User: The target is the ModE family transcriptional regulator from Campylobacter sputorum.

Target sequence: MNELDAKIVECQNSDSLHRFILETIVGKIAFVTLEVKDLDISKIGFKESVVGIAKSGEFSFSNQIKIEISAIKKGEILSLVSGVKNGFTINSMITTSSLTRLGLEVGQEAIFLIKATDIFII

Starting minibinder: SRRERLYRRLKPRIERLAAQDPRYQKPAARYIRALRRYVERGDEEARRGVLNAAQQAHNMFGDPELLRLFLEAAQ

Co-folded model of the target and the binder:
Amino acid sequence: MNELDAKIVECQNSDSLHRFILETIVGKIAFVTLEVKDLDISKIGFKESVVGIAKSGEFSFSNQIKIEISAIKKGEILSLVSGVKNGFTINSMITTSSLTRLGLEVGQEAIFLIKATDIFII
Amino acid sequence: SRRERLYRRLKPRIERLAAQDPRYQKPAARYIRALRRYVERGDEEARRGVLNAAQQAHNMFGDPELLRLFLEAAQ
């Protein structure tokens, strides 16, 4: 699980949803959740398995974090790719076939992709 | 009642999933509290709390049966 301190800097309500913009050490993060009263946000989480990785392109993911690959733990089926930004580590779990196809290597810049709807509050 | 029965099924499952990591304890307690409020109040505000808990619990645990039970409880 990735865990990140967060502070609300913007909130938009529409229909039955909240859309938050959160300030974090890795930049601004968009978070979308069902509307509820008195929601307190100081720390958020997201699973390593929901973090996508790209080298370039345009995507529907609201959160596109430019980050340097700092470590790769390669398994037979699954691989853990770590990125570092501003001294903070985000982990992504992808298939090893995707790791190979993308040619991901330590020291490369990549884009970590996280849907605003895949985030949870801690 | 139907909601009370579903609460008695959901609470232990959430607790079992949350036992895997101490960091899950606070959010898990929040999800259980949302369910209890809906059992007690039965109003629309409490129902939206259950739906919010369902989304976040699904994001956290990825347990399909938990999601199914949550959505049934919100009806």

Expert: All structures and effects described here come from computational prediction, not measurement.

User: The first step is Y24W+Y31F+N52Q in the binder. Y24 rests on target M1, Y31 grazes target F120 and I121, and N52 hydrogen-bonds to target T33 and the L34 backbone. What happens?

Expert: It ranks far worse than the starting parent sequence. No reliable bound structure emerges, so the new contacts are unknown. The bulkier W24 or longer Q52 may fit poorly.

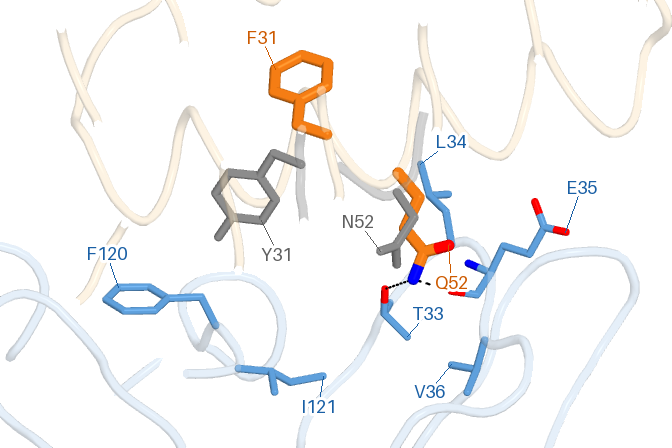
Binder N52Q and Y31F near target T33, L34, F120 and I121, with old side chains gray, new ones orange and target residues blue. These views use one predicted model apiece and draw its polar contacts as dashes; the description keeps to bonds found in a majority of the models.

User: What about P27L+Y31K+F61M? P27 lies against target I122, while Y31 and F61 sit at the fringe, F61 near target K47.

Expert: Predicted affinity decreases sharply, and the binder's placement is uncertain. Compact proline may suit the spot beside I122 better than leucine.

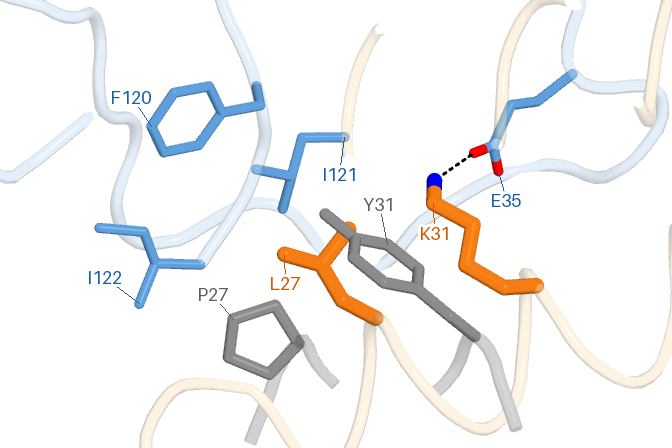
P27L and Y31K near target F120, I121 and I122.

User: And Y24V+R48L+N59Q? Y24 covers target M1, R48 hydrogen-bonds to target S16, and N59 to the target backbone at T117 and I119.

Expert: This ranks much worse, without a dependable pose. Leucine cannot reproduce the hydrogen bond of R48, which may contribute.

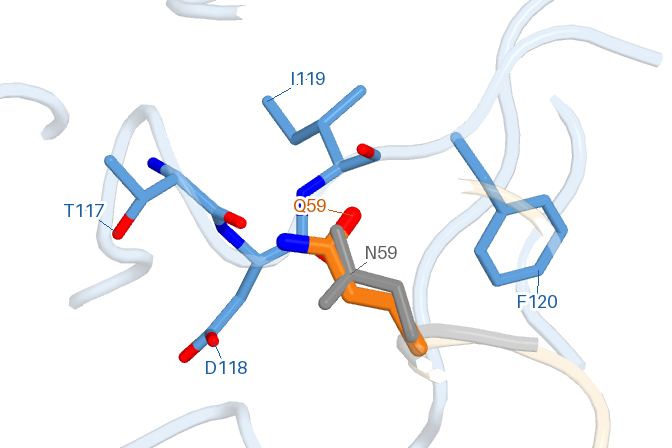
N59Q overlaid on the parent pose, near target T117 to F120.

User: Next is R23D+Y24R+M60R. R23 forms a salt bridge with target E3, Y24 meets target M1, and M60 leans on target F120.

Expert: The predicted loss of affinity is large, and the complex is unresolved. Aspartate could repel E3, while both arginines bring charge to greasy contacts.

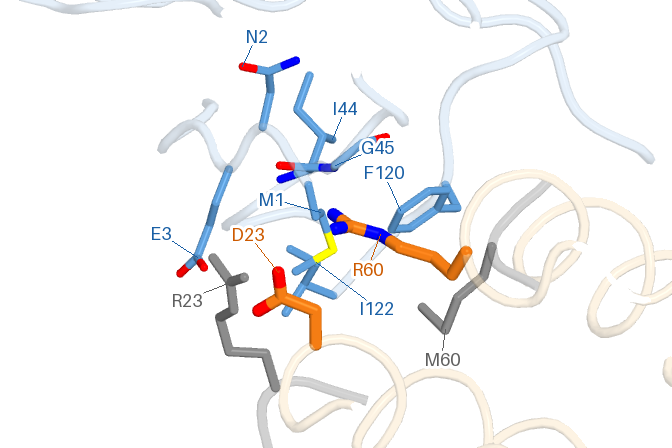
R23D and M60R overlaid on the parent pose, near target M1, E3 and F120.

User: How does R23K+P27S+N52D fare? These residues contact target E3, I122 and the T33 to V36 stretch, respectively.

Expert: It ranks far worse, with no trustworthy pose. Lysine keeps the positive charge, but serine offers I122 less nonpolar surface, and D52 may be unwelcome beside hydrophobic V36.

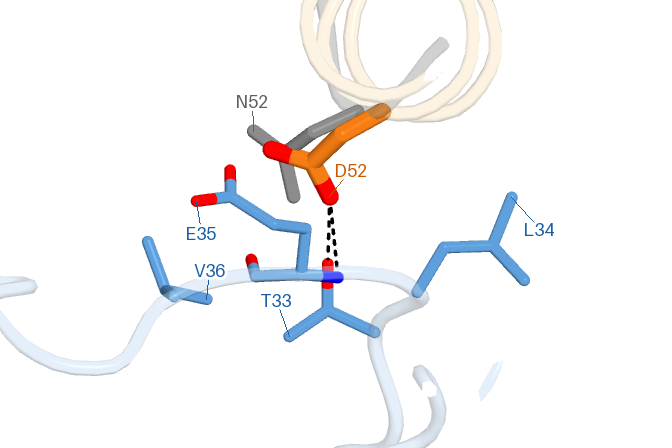
N52D near target T33 to V36.

User: Then Y31W+N52T+Q55L? Y31 is peripheral. N52 and Q55 both hydrogen-bond to target T33 and the L34 backbone, and Q55 also to the V32 backbone.

Expert: Predicted affinity decreases steeply. The binding mode is unclear, but leucine at 55 would leave those target groups without a polar partner.

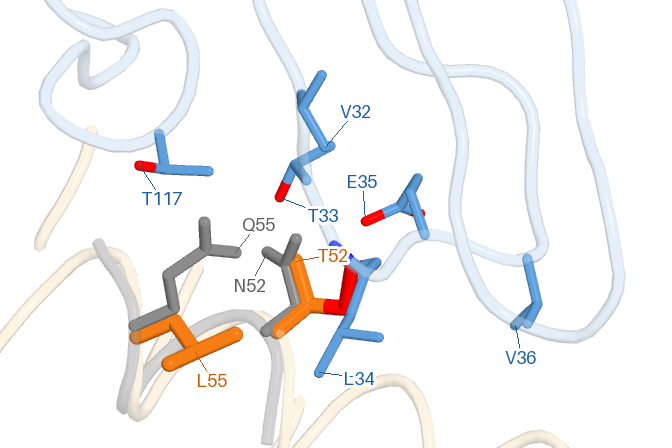
N52T and Q55L near target V32, T33 and L34.

User: Consider R23Y+E45D+Q56N. R23 pairs with target E3, E45 with target K37, and Q56 hydrogen-bonds to the target's I121 backbone.

Expert: The variant ranks much worse and finds no convincing position. Tyrosine gives up a salt bridge, and the shorter D45 and N56 may not reach their partners.

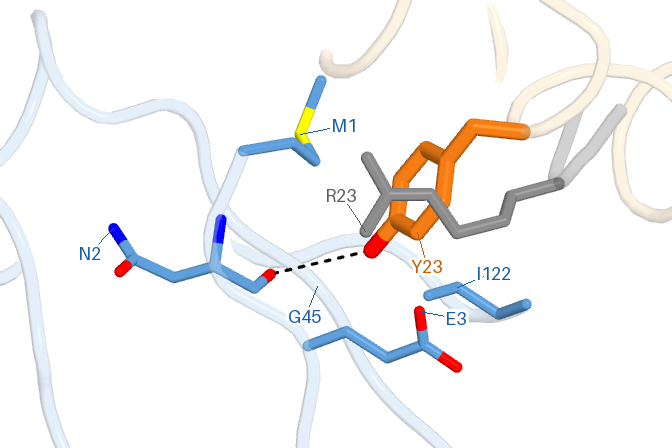
R23Y near target M1 and E3.

User: What does R48I+Q55V+N59D do? The original residues hydrogen-bond to target S16, the strand around T33, and the T117 and I119 backbone, respectively.

Expert: It greatly decreases predicted affinity, leaving the pose in doubt. Isoleucine and valine lack polar groups and favor helices less, and D59 might be repelled by target D118.

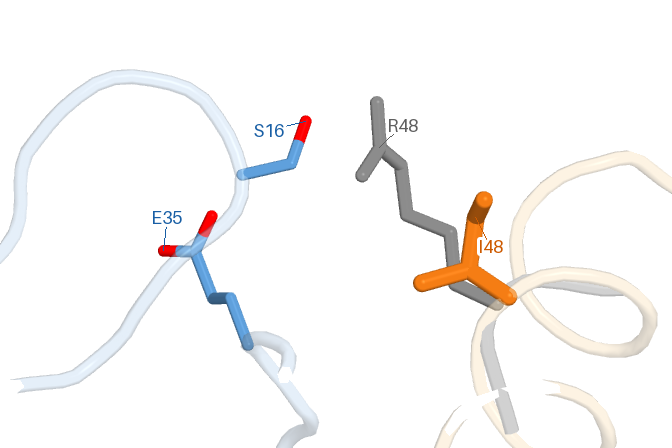
R48I overlaid on the parent pose, near target S16 and E35.

User: And Y24H+Y31R+E45K? Y24 touches target M1, Y31 brushes target F120 and I121, and E45 has its salt bridge to target K37.

Expert: That ranks far worse, with no reliable complex to inspect. One possible cost is K45 facing the like charge of K37.

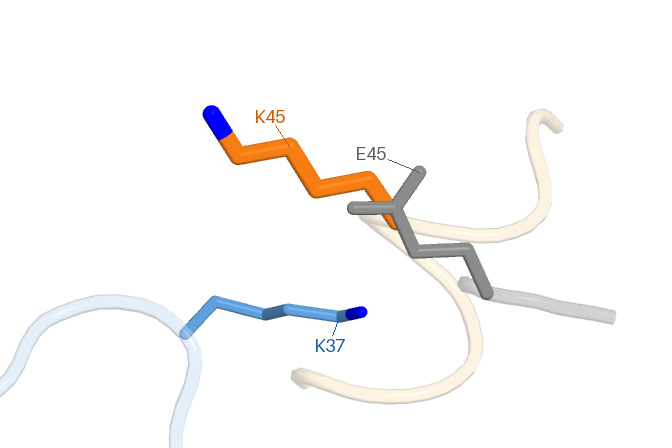
E45K near target K37.

User: Now Y24L+Q56H+M60W, at residues that meet target M1, I121 and F120, respectively?

Expert: Predicted affinity decreases a great deal, and the pose is indeterminate. Rigid rings at 56 and 60 may fit less easily than flexible glutamine and methionine.

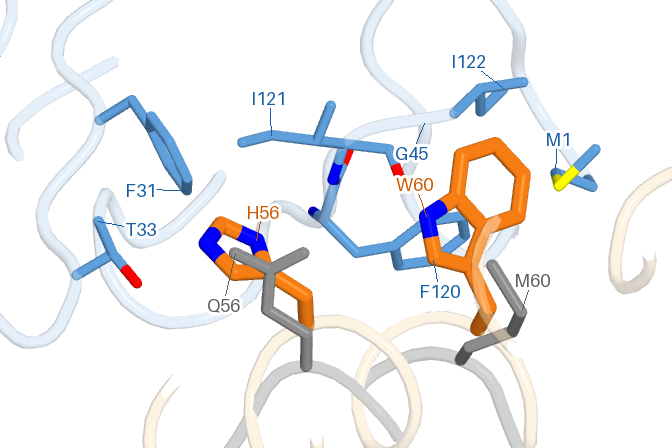
Q56H and M60W overlaid on the parent pose, near target F120 and I121.

User: What of K26L+N52P+N59K? K26 skims target I122, while N52 and N59 hydrogen-bond to the target backbone around L34 and T117.

Expert: It also ranks far worse, lacking a credible pose. Proline probably distorts the binder's third helix, so this says little about K59 itself.

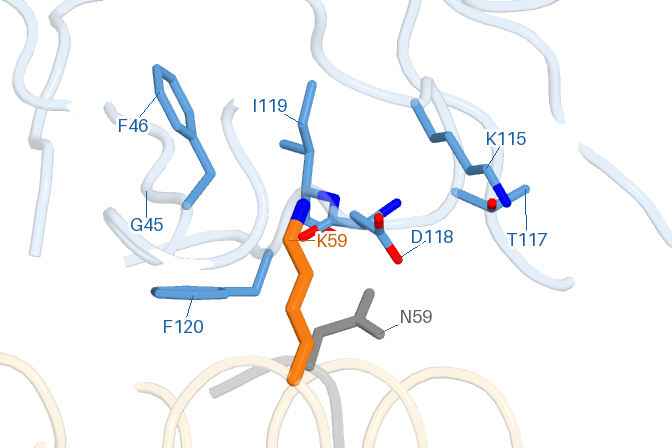
N59K overlaid on the parent pose, near target T117 to F120.

User: How about R23N+P27N+R48Q? The original residues engage target E3, I122 and S16, respectively.

Expert: Predicted affinity decreases heavily, with no settled placement. Losing both arginines may weaken attraction to this acidic surface. The starting design remains the parent sequence.

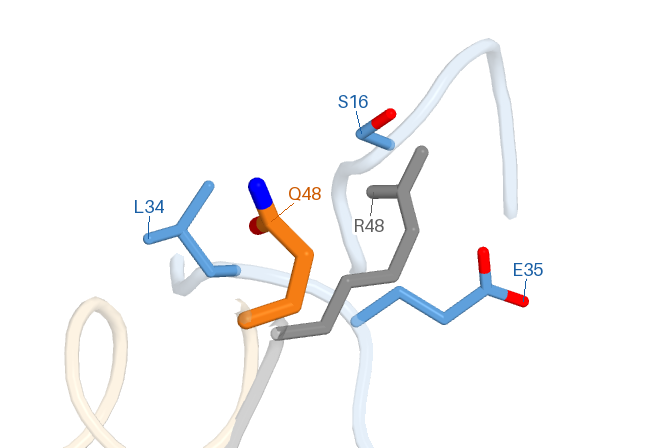
R48Q overlaid on the parent pose, near target S16, L34 and E35.

User: Next is N52F+N59R+A73L. N52 hydrogen-bonds to target T33 and the L34 backbone, N59 to the T117 and I119 backbone, and A73 has no steady target contact.

Expert: This ranks far better and becomes the parent sequence. F52 trades hydrogen bonds for packing against target T33, L34, V36 and L39. R59 keeps the backbone bonds, adds one to target V32, and lies along T117, D118 and F120. L73 stays off the interface.

Elsewhere, binder R30, R48 and Q56 gain hydrogen bonds to the target's I122 backbone, E35 backbone and T33, respectively. R30 loses its packing against I121, and E45 against K37.

The ring probably covers a hydrophobic patch that asparagine leaves exposed, while arginine's long, branched tip can bridge separate backbone stretches. No substitution is isolated, so none takes sole credit.

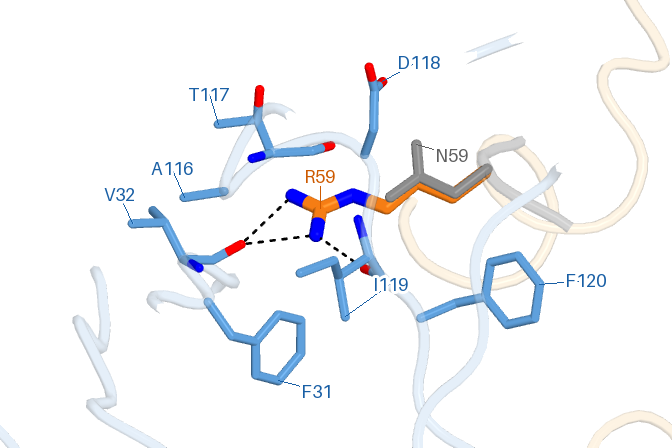
N59R near target V32 and T117 to F120.

User: From there, what about R3K+Y38G+G62A? R3 and Y38 make no lasting target contact, and G62, in a loop, only grazes target K47.

Expert: Predicted affinity increases, and this is the new parent sequence, carrying N52F+N59R+A73L along. None of the new residues steadily touches the target, though binder R23 now also rests against target E3. The contacts do not really explain the gain.

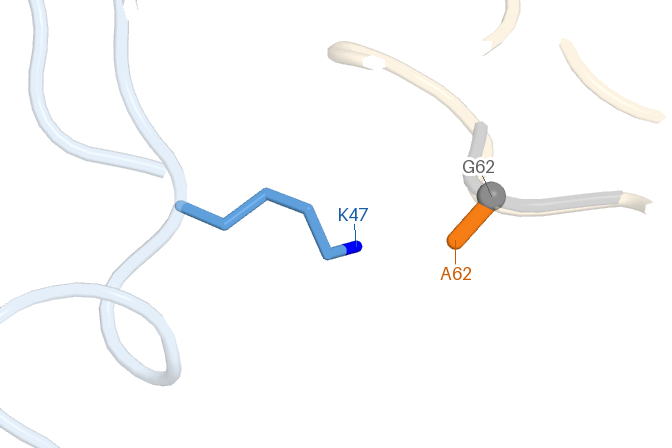
G62A near target K47.

User: And F52T+Q55E+R59I? F52 covers the target patch around V36, Q55 hydrogen-bonds to target T33 and the L34 backbone, and R59 bridges the V32, T117 and I119 backbone.

Expert: It ranks far worse than the parent sequence. T52 touches only target E35, and I59 still meets D118 and F120 but forms no hydrogen bonds. Binder R30 also loses its bond to I122. E55 keeps the contacts of glutamine, so 52 and 59 are the likelier causes, though its charge could matter.

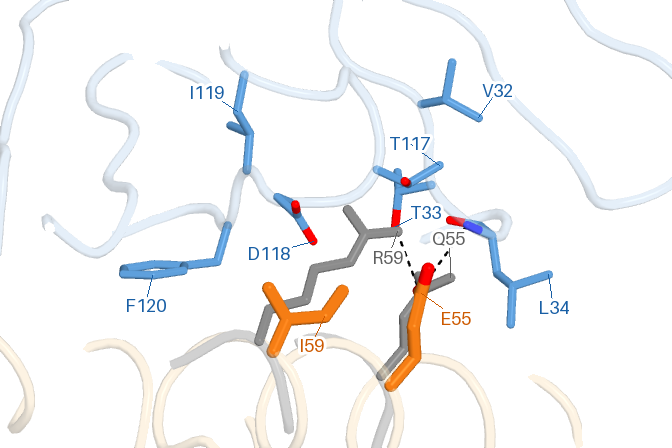
R59I and Q55E near target V32 to L34 and T117 to F120.

User: What about Y24L+R30K+E45R? Y24 rests on target M1, R30 hydrogen-bonds to the target backbone at I121 and I122, and E45 now just brushes target K37.

Expert: Predicted affinity decreases greatly. L24 still meets M1 and R45 forms a salt bridge with target D38, but K30 merely skims I122. Lysine seems unable to span the backbone as arginine does, which may outweigh the new ion pair.

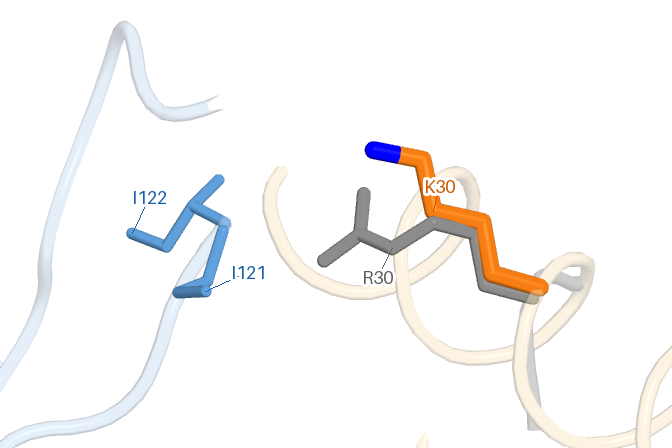
R30K near target I121 and I122.

User: Which design ranks best, and what does this target want?

Expert: The best combines N52F+N59R+A73L with R3K+Y38G+G62A. It ranks far better than the start and has a confidently predicted interface.

Final sequence: SRKERLYRRLKPRIERLAAQDPRYQKPAARYIRALRRGVERGDEEARRGVLFAAQQAHRMFADPELLRLFLELAQ

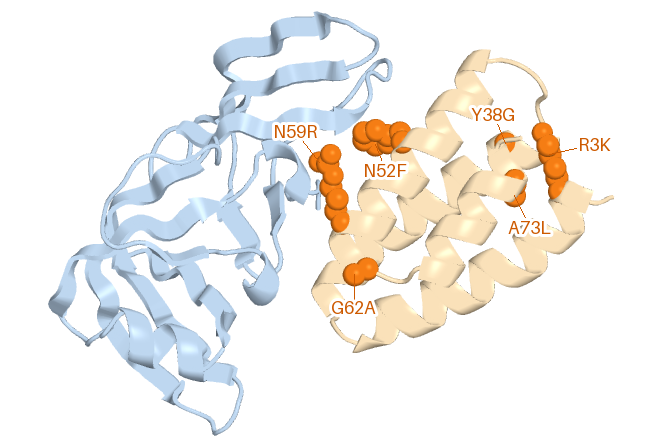
The final complex, with the target pale blue, the binder pale orange and side chains that differ from the start as orange spheres.

The predictions favor a third helix with a large hydrophobic residue, F52, over target L34, V36 and L39, and arginine at 59 reaching the V32, T117 and I119 backbone. Around these, binder Q55 and Q56 hydrogen-bond to target T33 and nearby backbone, R48 reaches the E35 backbone, and M60 supplies nonpolar contact with F120.

On the second helix, they favor keeping R30 for the target's C-terminal backbone, R23 opposite E3, Y24 against M1 and compact P27 against I122.

They disfavor small polar residues or proline at 52, aliphatic residues at 48, 55 or 59, and like charges facing each other. Because substitutions always come in groups, each preference is an inference.